# Editing an antibody Fv against oyster MEGF10

The target is multiple epidermal growth factor-like domains protein 10 (MEGF10) from Ostrea edulis, possibly just one domain of it.

Target sequence: MELIKLSVMYLTFFLVKETFQNITARCDEGYYRNETSGTCIKCLPGYIGPNCSVPCVEGLYGNECQQQCPSSCSICNVIDGSCPKGLLVI

Starting Fv: VH: QVQLVQSGAEVKETGESLNISCKVSGNSFTKFYVSWVRQMPGNGLEWMGRILPVRSLTNYRPSFQGHVTISADKSTSTAYLQWRSLKASDTAMYYCARGPEGGGGGSQGQNALGIWGQGTMVTVSS VL: EIVMTQSPLTLPVTPGAPASISCRSSQSLLYYDGNNYLDWYLQKPGQSPQLLIYLASNRASGVPDRFSGSGSGTDFTLKISRVEAEDVGVYYCMQRIYRRDFGQGTRLEIK

Predicted starting complex, target first:
Amino acid sequence: MELIKLSVMYLTFFLVKETFQNITARCDEGYYRNETSGTCIKCLPGYIGPNCSVPCVEGLYGNECQQQCPSSCSICNVIDGSCPKGLLVI
Amino acid sequence: QVQLVQSGAEVKETGESLNISCKVSGNSFTKFYVSWVRQMPGNGLEWMGRILPVRSLTNYRPSFQGHVTISADKSTSTAYLQWRSLKASDTAMYYCARGPEGGGGGSQGQNALGIWGQGTMVTVSS
Amino acid sequence: EIVMTQSPLTLPVTPGAPASISCRSSQSLLYYDGNNYLDWYLQKPGQSPQLLIYLASNRASGVPDRFSGSGSGTDFTLKISRVEAEDVGVYYCMQRIYRRDFGQGTRLEIK
């Protein structure tokens, strides 16, 4: 009886500790913790680096900055690749 | 076409340093991630880490953090995988890989490993 | 680490028959953009790996249409509608929503 109770308490403590560590663990650069799932996922489109704070270099956009701007503009919105008004290349 | 050409096979001893290279053809080197992938003899593929040369931004699989260093030389369009002190368990085939060529306006496959080097065999004896 | 589990590990197939390979992830690979960040690779004997399918269901350039991918969330499938001798090799799934993790591989053999 006492050994069963101690085993259950140990398992419960271990599970809580593991969950807590996962919630507070930092994600790699270029990733952030999704508050809904508690897991690390890629930064939102247009950003990379520490705390998802580094925007794409000119000419690139999107997920992990790995998409090239349209040929119609050499500078595009870093999030979705749209051409800014008045900067279209003919 | 973009091509990834790796340095030749290496035969080393435990404790030696090693630097293997992956040269990327064309003028697209700095803006795209280059990944390193290990394949130990008789085993599957294992992603080791990557670098974005324009930012010198690296990510490592935790098991490789501190054991290897991934770097790039923008002037020669070359990525490197380096060991300060080789272990016998470092005996493996090593690949570099990059996203496929994409046009402007929205290829979503660019983060996949679409272009691979030919591999570099590293043999480490004790 | 996202654990990627493939099934079966060895797949003997009669030439011309269909083949199906399963990949299961320990976490959802579905991202906010509606895409599943799961790719498939083939390593033919003595060769470097090659990309077959990206984002669960998109064929890479030059990949024959007998290859198709499907699935969402944590469960994914690669299908070959009619296996040819050149399809022999090891098939890997790989997640790329957080770092990259490969499955253990499925060796396709002609019997």
């Amino acid at each position: 009886m006492e050994l069963i109770k101690l085993s259950v308490m140990y398992l419960t403590f271990f599970l809580v500790k593991e969950t807590f560590q996962n919630i507070t663990a930092r994600c790699d650069e270029g990733y952030y913790r999704n508050e809904t799932s508690g897991t690390c996922i890629k930064c939102l489109p247009g950003y990379i680096g520490p705390n998802c704070s580094v925007p794409c270099v000119e000419g690139l956009y999107g997920n992990e900055c790995q998409q090239q701007c349209p040929s119609s503009c050499s500078i595009c919105n870093v999030i979705d690749g749209s051409c800014p008004k008045g900067l279209l290349v003919i | 076409q973009v091509q990834l050409v790796q340095s030749g096979a290496e035969v080393k001893e435990t404790g030696e340093s090693l630097n293997i290279s992956c040269k990327v053809s064309g003028n697209s080197f700095t803006k795209f991630y280059v990944s390193w992938v290990r394949q130990m003899p008789g085993n599957g593929l294992e992603w080791m880490g990557r670098i974005l040369p324009v930012r010198s931004l690296t990510n490592y699989r935790p098991s490789f953090q501190g054991h290897v260093t991934i770097s790039a030389d923008k002037s020669t369009s070359t990525a490197y995988l380096q060991w300060r002190s080789l272990k016998a368990s470092d005996t493996a085939m090593y690949y570099c890989a990059r996203g496929p060529e994409g046009g402007g306006g929205g290829s979503q496959g660019q983060n996949a490993l679409g272009i691979w080097g030919q591999g570099t065999m590293v043999t480490v004896s004790s | 680490e996202i654990v990627m589990t493939q099934s079966p590990l060895t797949l003997p197939v009669t030439p011309g028959a269909p083949a199906s390979i399963s990949c299961r992830s320990s976490q959802s690979l579905l991202y906010y953009d509606g895409n599943n960040y799961l790719d498939w690779y083939l390593q033919k004997p003595g060769q470097s790996p090659q990309l077959l399918i990206y984002l669960a269901s998109n064929r890479a350039s030059g990949v024959p249409d007998r290859f198709s991918g499907s699935g969402s969330g944590t469960d994914f499938t690669l299908k070959i509608s009619r296996v040819e001798a050149e399809d022999v090799g090891v098939y890997y799934c790989m997640q790329r929503i957080y770092r990259r993790d490969f499955g253990q591989g499925t060796r396709l053999e002609i019997k």

The site combines strand residues (Tyr31, Tyr32 and Thr39 to Lys42) with loops that present acidic Asp28, Glu29 and Glu64, nonpolar Leu44, Ile48, Val57 and Leu60, and glutamines 66 to 68. Binder residues are marked VH or VL, and unmarked ones belong to the target. Numbering is sequential along each chain.

Every structure and effect on binding here comes from computation, not experiment.

## Candidate 1: CDR-H2

Here's the takeaway for asparagine in place of VH Arg50: predicted binding deteriorates sharply. The arginine forms a salt bridge with Glu64 and a hydrogen bond with Tyr31. The variant cannot be placed reliably on the target, plausibly because asparagine lacks both the charge and the reach. The starting Fv remains the running best.

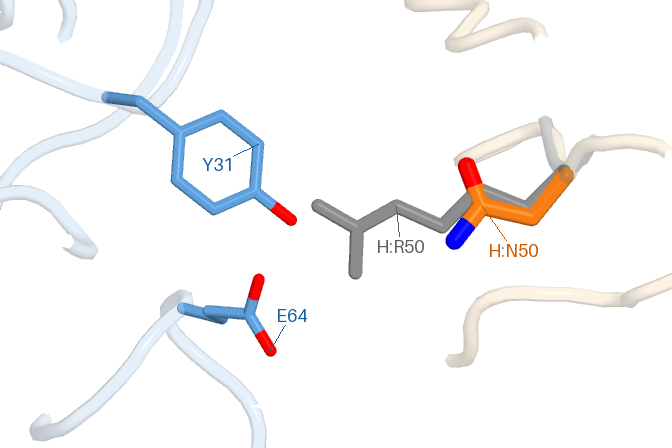
Asparagine in place of VH Arg50, overlaid on the earlier pose, with the old side chain gray, the new one orange and target Tyr31 and Glu64 blue. The close-ups each come from a single predicted structure, whose polar contacts are dashed; a bond that most other predictions lack is treated as absent in the text.

## Candidate 2: CDR-H2

Valine in place of VH Leu57 sends predicted binding down against the running best. Leucine rests against Glu29, Ile48 and Gly49, whereas valine only grazes Glu29. The shorter side chain seems unable to span this patch, and leucine stays.

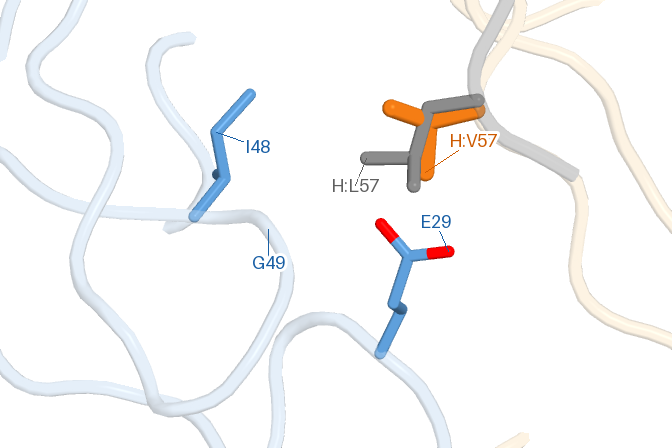
Valine in place of VH Leu57, with target Glu29, Ile48 and Gly49.

## Candidate 3: CDR-H3

With threonine in place of VH Asn111, the predicted affinity rises. Asparagine hydrogen-bonds to Glu64 and lies against Gln66. Threonine gives up that bond but nestles against both residues, while VL Asp33 loses its hydrogen bond to Asn63. A snug fit from the compact, branched side chain may matter more here than those polar links. This becomes the running best.

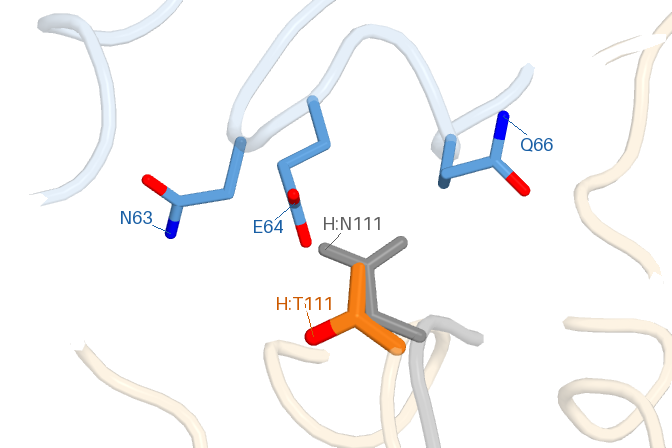
Threonine in place of VH Asn111, with target Asn63, Glu64 and Gln66.

## Candidate 4: CDR-H2

Next comes threonine in place of VH Arg55, and modelled affinity is maintained. Arginine lies along target Val54 and Val57 and hydrogen-bonds to the Pro55 backbone, while threonine merely brushes Ile48 and Val57. The arginine's contacts apparently add little overall, but with no gain the edit is set aside.

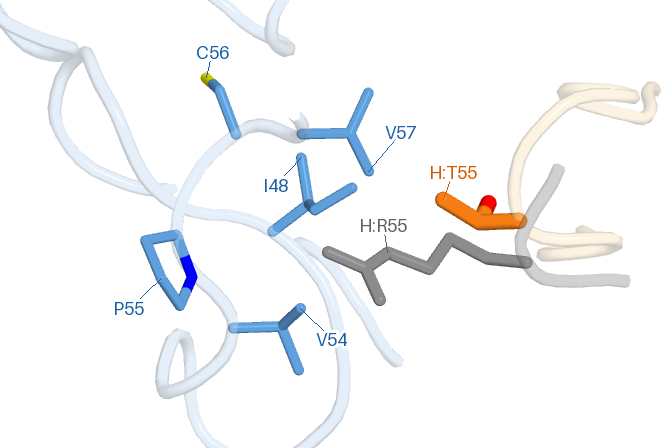
Threonine in place of VH Arg55, with target Ile48 and Val54 through Val57.

## Candidate 5: CDR-H3

The takeaway for serine in place of VH Gln110 is that predicted binding holds steady. Glutamine touches Gln66 and Gln67, and serine retains only Gln66. The extra reach looks dispensable, though the running best keeps its glutamine.

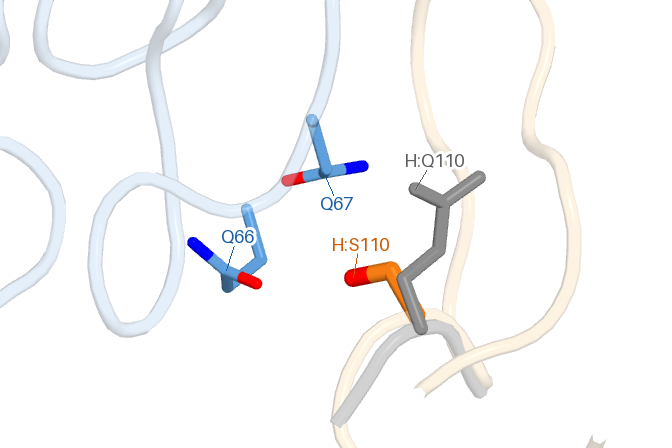
Serine in place of VH Gln110, with target Gln66 and Gln67.

## Candidate 6: CDR-H1

Valine in place of VH Tyr33 puts predicted binding far below the running best. Tyrosine sits against Gln66 and hydrogen-bonds to it through its own backbone. Valine has the same backbone atoms, yet no dependable binding arrangement emerges, which suggests that the side chain matters too. Tyrosine stays.

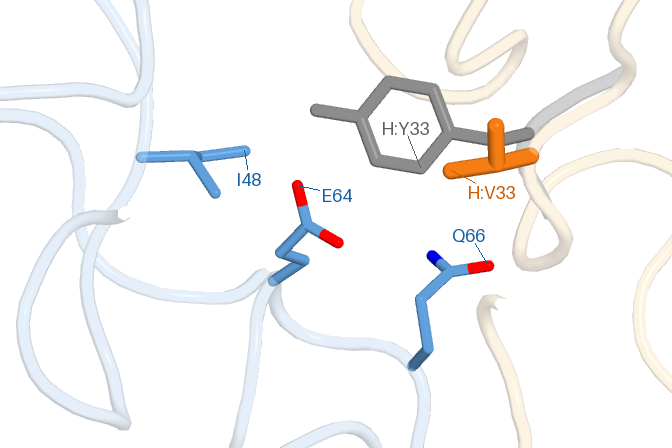
Valine in place of VH Tyr33, overlaid on the earlier pose, with target Ile48, Glu64 and Gln66.

## Candidate 7: CDR-H1

With histidine in place of VH Tyr33, the expected affinity falls steeply. Histidine preserves the contacts with Gln66, adds a side-chain hydrogen bond to it and touches Glu64. Elsewhere, VL Tyr98 loses its bond to the Asp28 backbone. These changes do not readily explain so large a drop, and they show that added contacts need not mean a better design. The edit is discarded.

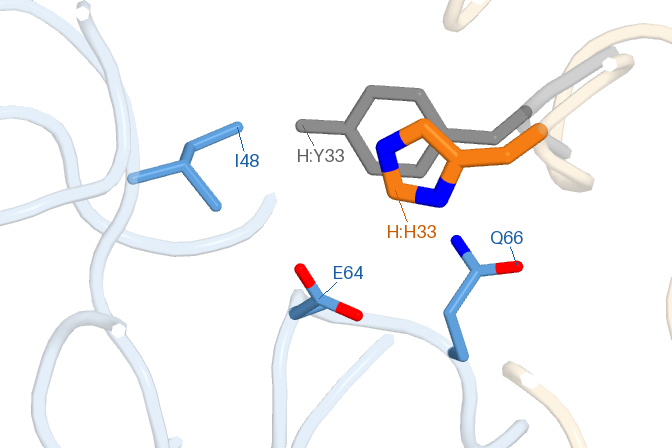
Histidine in place of VH Tyr33, with target Ile48, Glu64 and Gln66.

## Candidate 8: CDR-L3

For valine in place of VL Tyr98, computed affinity is much worse. The tyrosine fits against Asp28, Tyr31 and Cys40 and hydrogen-bonds to the Asp28 backbone. Valine touches Tyr31 and Lys42 instead, and the Fv shifts on the target.

VH Thr111 and VL Tyr31 pick up contacts, but VH Lys31 leaves Leu60, and both it and VH Tyr33 lose their backbone bonds to Gln66. The large ring probably helps set the orientation of the whole Fv, and it is retained.

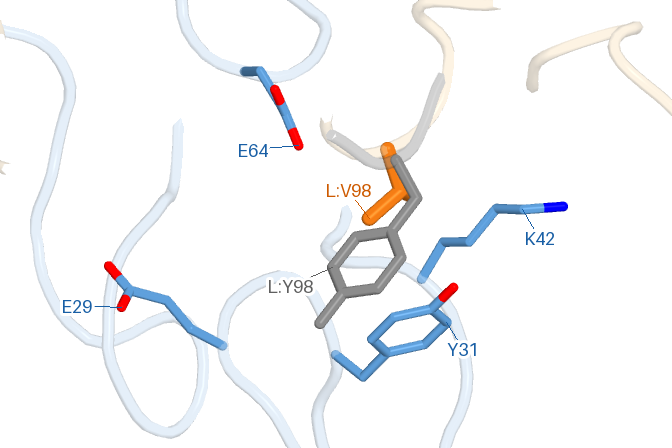
Valine in place of VL Tyr98, with the old binder overlaid on the new pose, near target Glu29, Tyr31, Lys42 and Glu64.

## Candidate 9: CDR-L3

Here's the takeaway for threonine in place of VL Arg100: predicted binding deteriorates greatly. Like VH Arg50, this arginine forms a salt bridge with Glu64, which short, neutral threonine cannot do. The variant's placement is uncertain. Glu64 appears to need both positive partners, and the arginine stays.

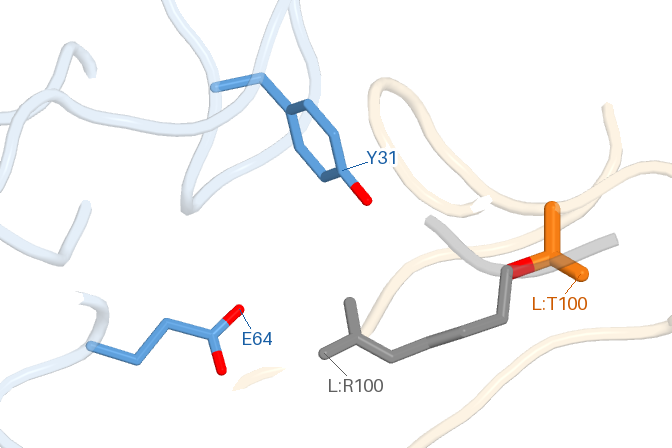
Threonine in place of VL Arg100, with target Tyr31 and Glu64.

## Candidate 10: CDR-H2 and CDR-L1

Isoleucine in place of VH Val54, threonine in place of VH Arg55 and phenylalanine in place of VL Tyr32 together take predicted binding above the running best. Isoleucine keeps valine's contact with Val57. Threonine again trades the arginine's contacts for a light touch on Ile48 and Val57. Phenylalanine meets Ile41 as well as the Leu44 that tyrosine touches.

The threonine is neutral on its own, so a better match between nonpolar surfaces at the other positions is a reasonable guess, though no single edit can take the credit. All three enter the running best.

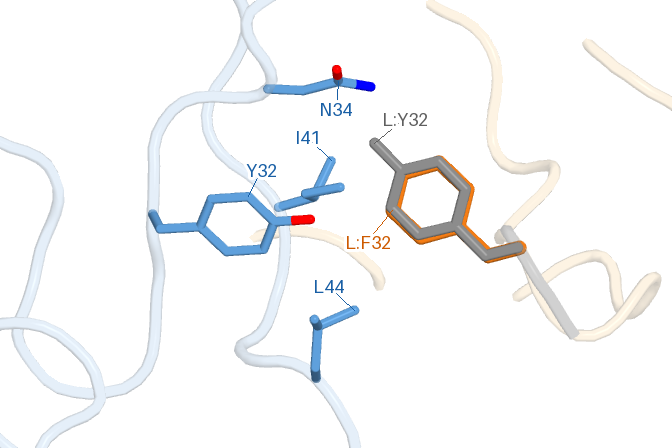
Phenylalanine in place of VL Tyr32, with target Tyr32, Asn34, Ile41 and Leu44.

## Candidate 11: CDR-H2

With tyrosine in place of VH Leu57, the modelled affinity rises. Tyrosine keeps leucine's contact with Ile48 and Gly49 and adds hydrogen bonds to the backbone of Glu29, Gly30 and Gly49. A long ring with a polar tip seems to suit nonpolar surface bordered by exposed backbone, consistent with the predicted loss for short valine.

Nearby, VH Tyr33 gains a bond to the Glu64 backbone and VL Arg99 settles against Tyr31. VH Arg50 loses its bond to Tyr31, and VL Tyr98 loosens its contact with Asp28. This candidate becomes the running best.

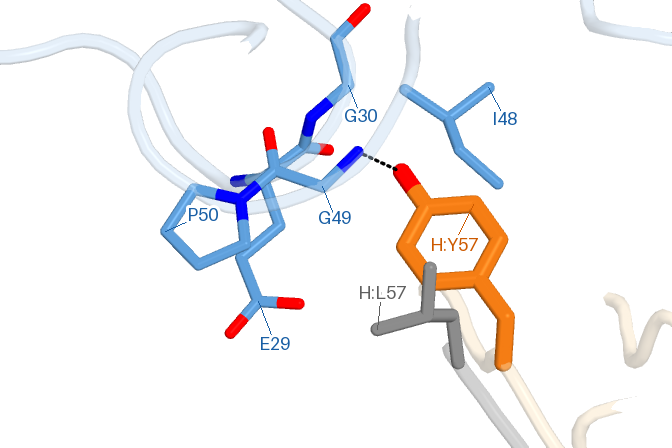
Tyrosine in place of VH Leu57, with target Glu29, Gly30, Ile48, Gly49 and Pro50.

## Candidate 12: CDR-H2, CDR-H3 and CDR-L3

Now take arginine in place of VH Asn59, asparagine in place of VH Gly103 and leucine in place of VL Tyr98: predicted affinity worsens greatly. In the running best, VH Asn59 bonds to the Glu29 backbone, VH Gly103 has no lasting target contact, and VL Tyr98 bonds to Asp28 while resting on Tyr31 and Cys40.

The variant has no trustworthy pose. Losing the tyrosine is a likely contributor, given the result with valine, but the effects cannot be separated. None is kept.

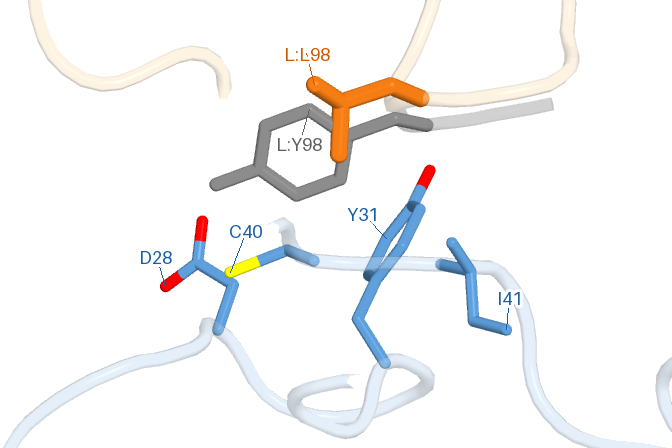
Leucine in place of VL Tyr98, with target Asp28, Tyr31, Cys40 and Ile41.

## Candidate 13: CDR-H1, CDR-H2 and CDR-H3

The takeaway for serine in place of VH Tyr33, methionine in place of VH Tyr57 and serine in place of VH Gly105 is that predicted binding deteriorates markedly. VH Ser33 makes only a backbone bond to Gln66, giving up the tyrosine's hold on Glu64. Methionine touches Glu29 but replaces none of the ring's hydrogen bonds. VH Ser105 lacks the glycine's backbone bond to Tyr61.

VL Tyr98 also loses its bond to Asp28, and VL Arg99 no longer lies against Tyr31. Any of these losses may contribute, and the set is dropped.

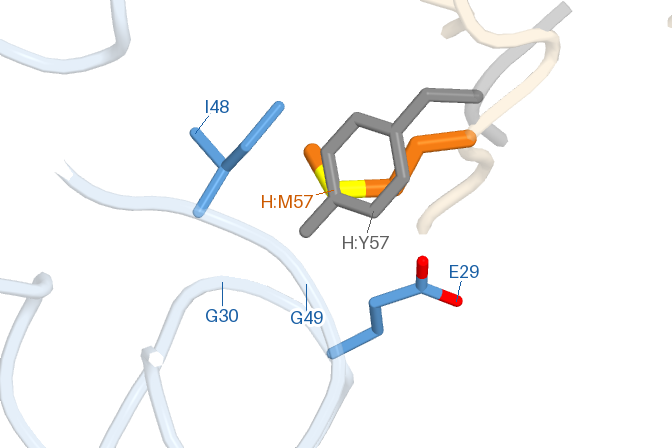
Methionine in place of VH Tyr57, with target Glu29, Gly30, Ile48 and Gly49.

## Candidate 14: CDR-H2 and CDR-H3

Glutamine in place of VH Tyr57, tyrosine in place of VH Gly106 and lysine in place of VH Gln108 leave predicted binding far below the running best. The new glutamine only skims Glu29. VH Tyr106 loses the glycine's backbone bonds to Tyr61 and Gln67, and the lysine swaps a faint contact with Asn63 for one with Gln67.

The neighbouring contacts largely revert to their state before VH Tyr57 arrived, which suggests that its ring influences more than its own patch. Blame may still be shared, and no edit is retained.

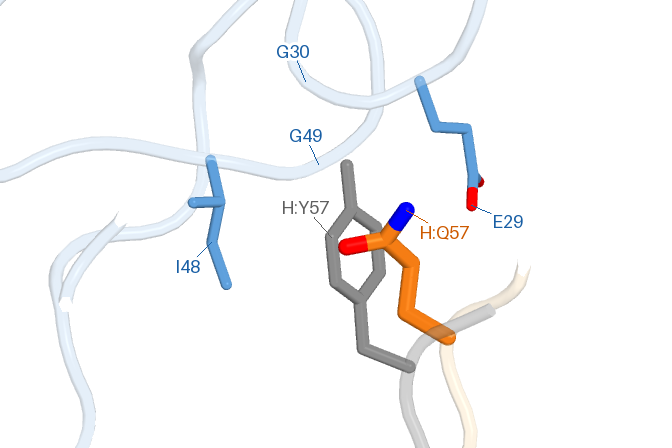
Glutamine in place of VH Tyr57, with target Glu29, Gly30, Ile48 and Gly49.

## Candidate 15: CDR-H3 and CDR-L1

With phenylalanine in place of VH Gly104, valine in place of VH Ser107 and glutamate in place of VL Tyr37, the expected affinity stays about where it was. Phenylalanine loses the glycine's marginal contact with Tyr61 and Gln68, and valine loses the serine's backbone bond to Gln67. Glutamate still lies against Lys42 and exchanges a hydrogen bond to Asn63 for a salt bridge with that lysine.

However, positively charged VL Arg96 now sits close to Lys42, and VL Tyr31 loses contact with Ile41 and the Lys42 backbone. Gains and losses may cancel. The running best is unchanged.

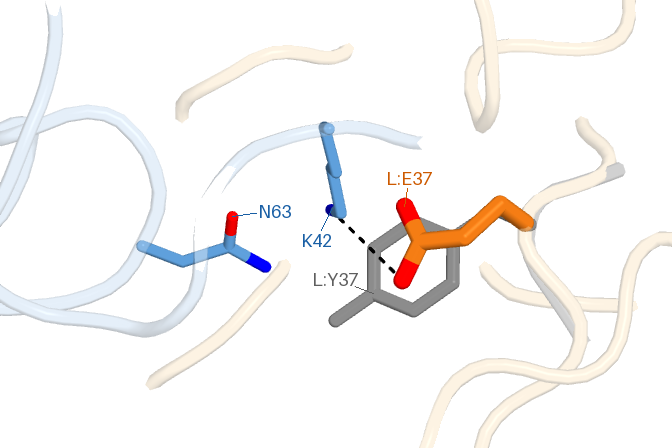
Glutamate in place of VL Tyr37, with target Lys42 and Asn63.

## Candidate 16: CDR-H1 and CDR-H3

For phenylalanine in place of VH Lys31, isoleucine in place of VH Tyr33 and lysine in place of VH Gly105, computed affinity is far worse. Phenylalanine keeps the contacts with Leu60 and Gln66 but loses Gln68. Isoleucine touches Glu64 and Gln66, yet its side chain cannot bond to the Glu64 backbone. The new lysine loses the glycine's link to Tyr61.

VH Arg50 also loses its salt bridge with Glu64, and VH Tyr57 its bonds to Gly30 and Gly49. This wider disruption probably outweighs small contact gains elsewhere, and the edits are rejected.

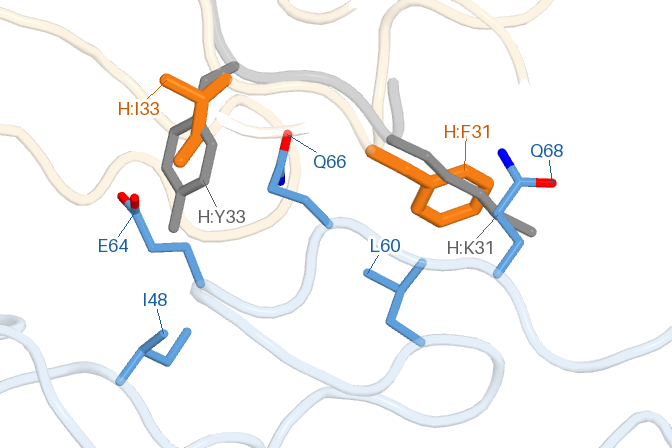
Phenylalanine in place of VH Lys31 and isoleucine in place of VH Tyr33, with target Ile48, Leu60, Glu64, Gln66 and Gln68.

## Candidate 17: CDR-H1

Here's the takeaway for phenylalanine in place of VH Tyr33: predicted binding deteriorates sharply. The edit removes only the hydroxyl, which bonds to the Glu64 backbone while the ring rests on Glu64 and Gln66, yet no reliable pose is found. Together with valine and histidine, this suggests that the position needs both tyrosine's size and its polar tip. Tyrosine stays.

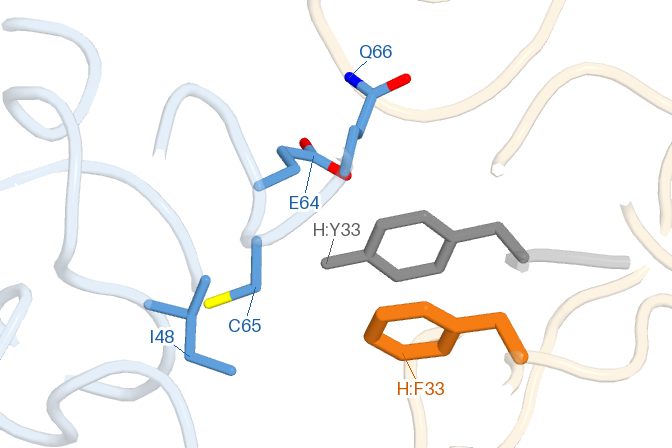
Phenylalanine in place of VH Tyr33, with target Ile48, Glu64, Cys65 and Gln66.

## The resulting design

The best design overall is candidate 11, carrying VH Ile54, Thr55, Tyr57 and Thr111 and VL Phe32. It is predicted to bind far better than the starting Fv, and its interface is modelled with confidence.

Final Fv: VH: QVQLVQSGAEVKETGESLNISCKVSGNSFTKFYVSWVRQMPGNGLEWMGRILPITSYTNYRPSFQGHVTISADKSTSTAYLQWRSLKASDTAMYYCARGPEGGGGGSQGQTALGIWGQGTMVTVSS VL: EIVMTQSPLTLPVTPGAPASISCRSSQSLLYFDGNNYLDWYLQKPGQSPQLLIYLASNRASGVPDRFSGSGSGTDFTLKISRVEAEDVGVYYCMQRIYRRDFGQGTRLEIK

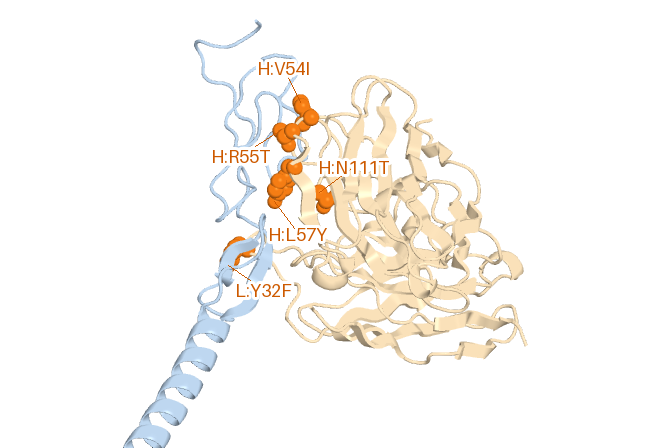
The whole final complex, with the target pale blue, the binder pale orange and side chains that differ from the start as orange spheres.

## What this target wants from a binder

The predictions favor long, positive side chains around Glu64, supplied by VH Arg50 and VL Arg100. They also favor tyrosine at VH 33 beside Glu64 and Gln66, at VH 57 across Ile48 and the neighbouring backbone, and at VL 98 among Asp28, Tyr31 and Cys40. Compact threonine suits VH 111. Nonpolar VH Ile54 and VL Phe32 fit Val57 and Leu44, although they are supported only in combination.

VL Tyr31 and Ile97 hold the strand at Ile41 and Lys42, and VL Arg99 pairs with Asp28, but none is tested by an edit. VH 55 and 110 tolerate smaller polar residues.

The predictions argue against short, neutral replacements for either arginine at Glu64, and against giving up any of the three favored tyrosines, even for phenylalanine at VH 33. More tentatively, they favor keeping VH Gly105 and Gly106, whose backbone bonds to the target vanish in the combinations that give them side chains.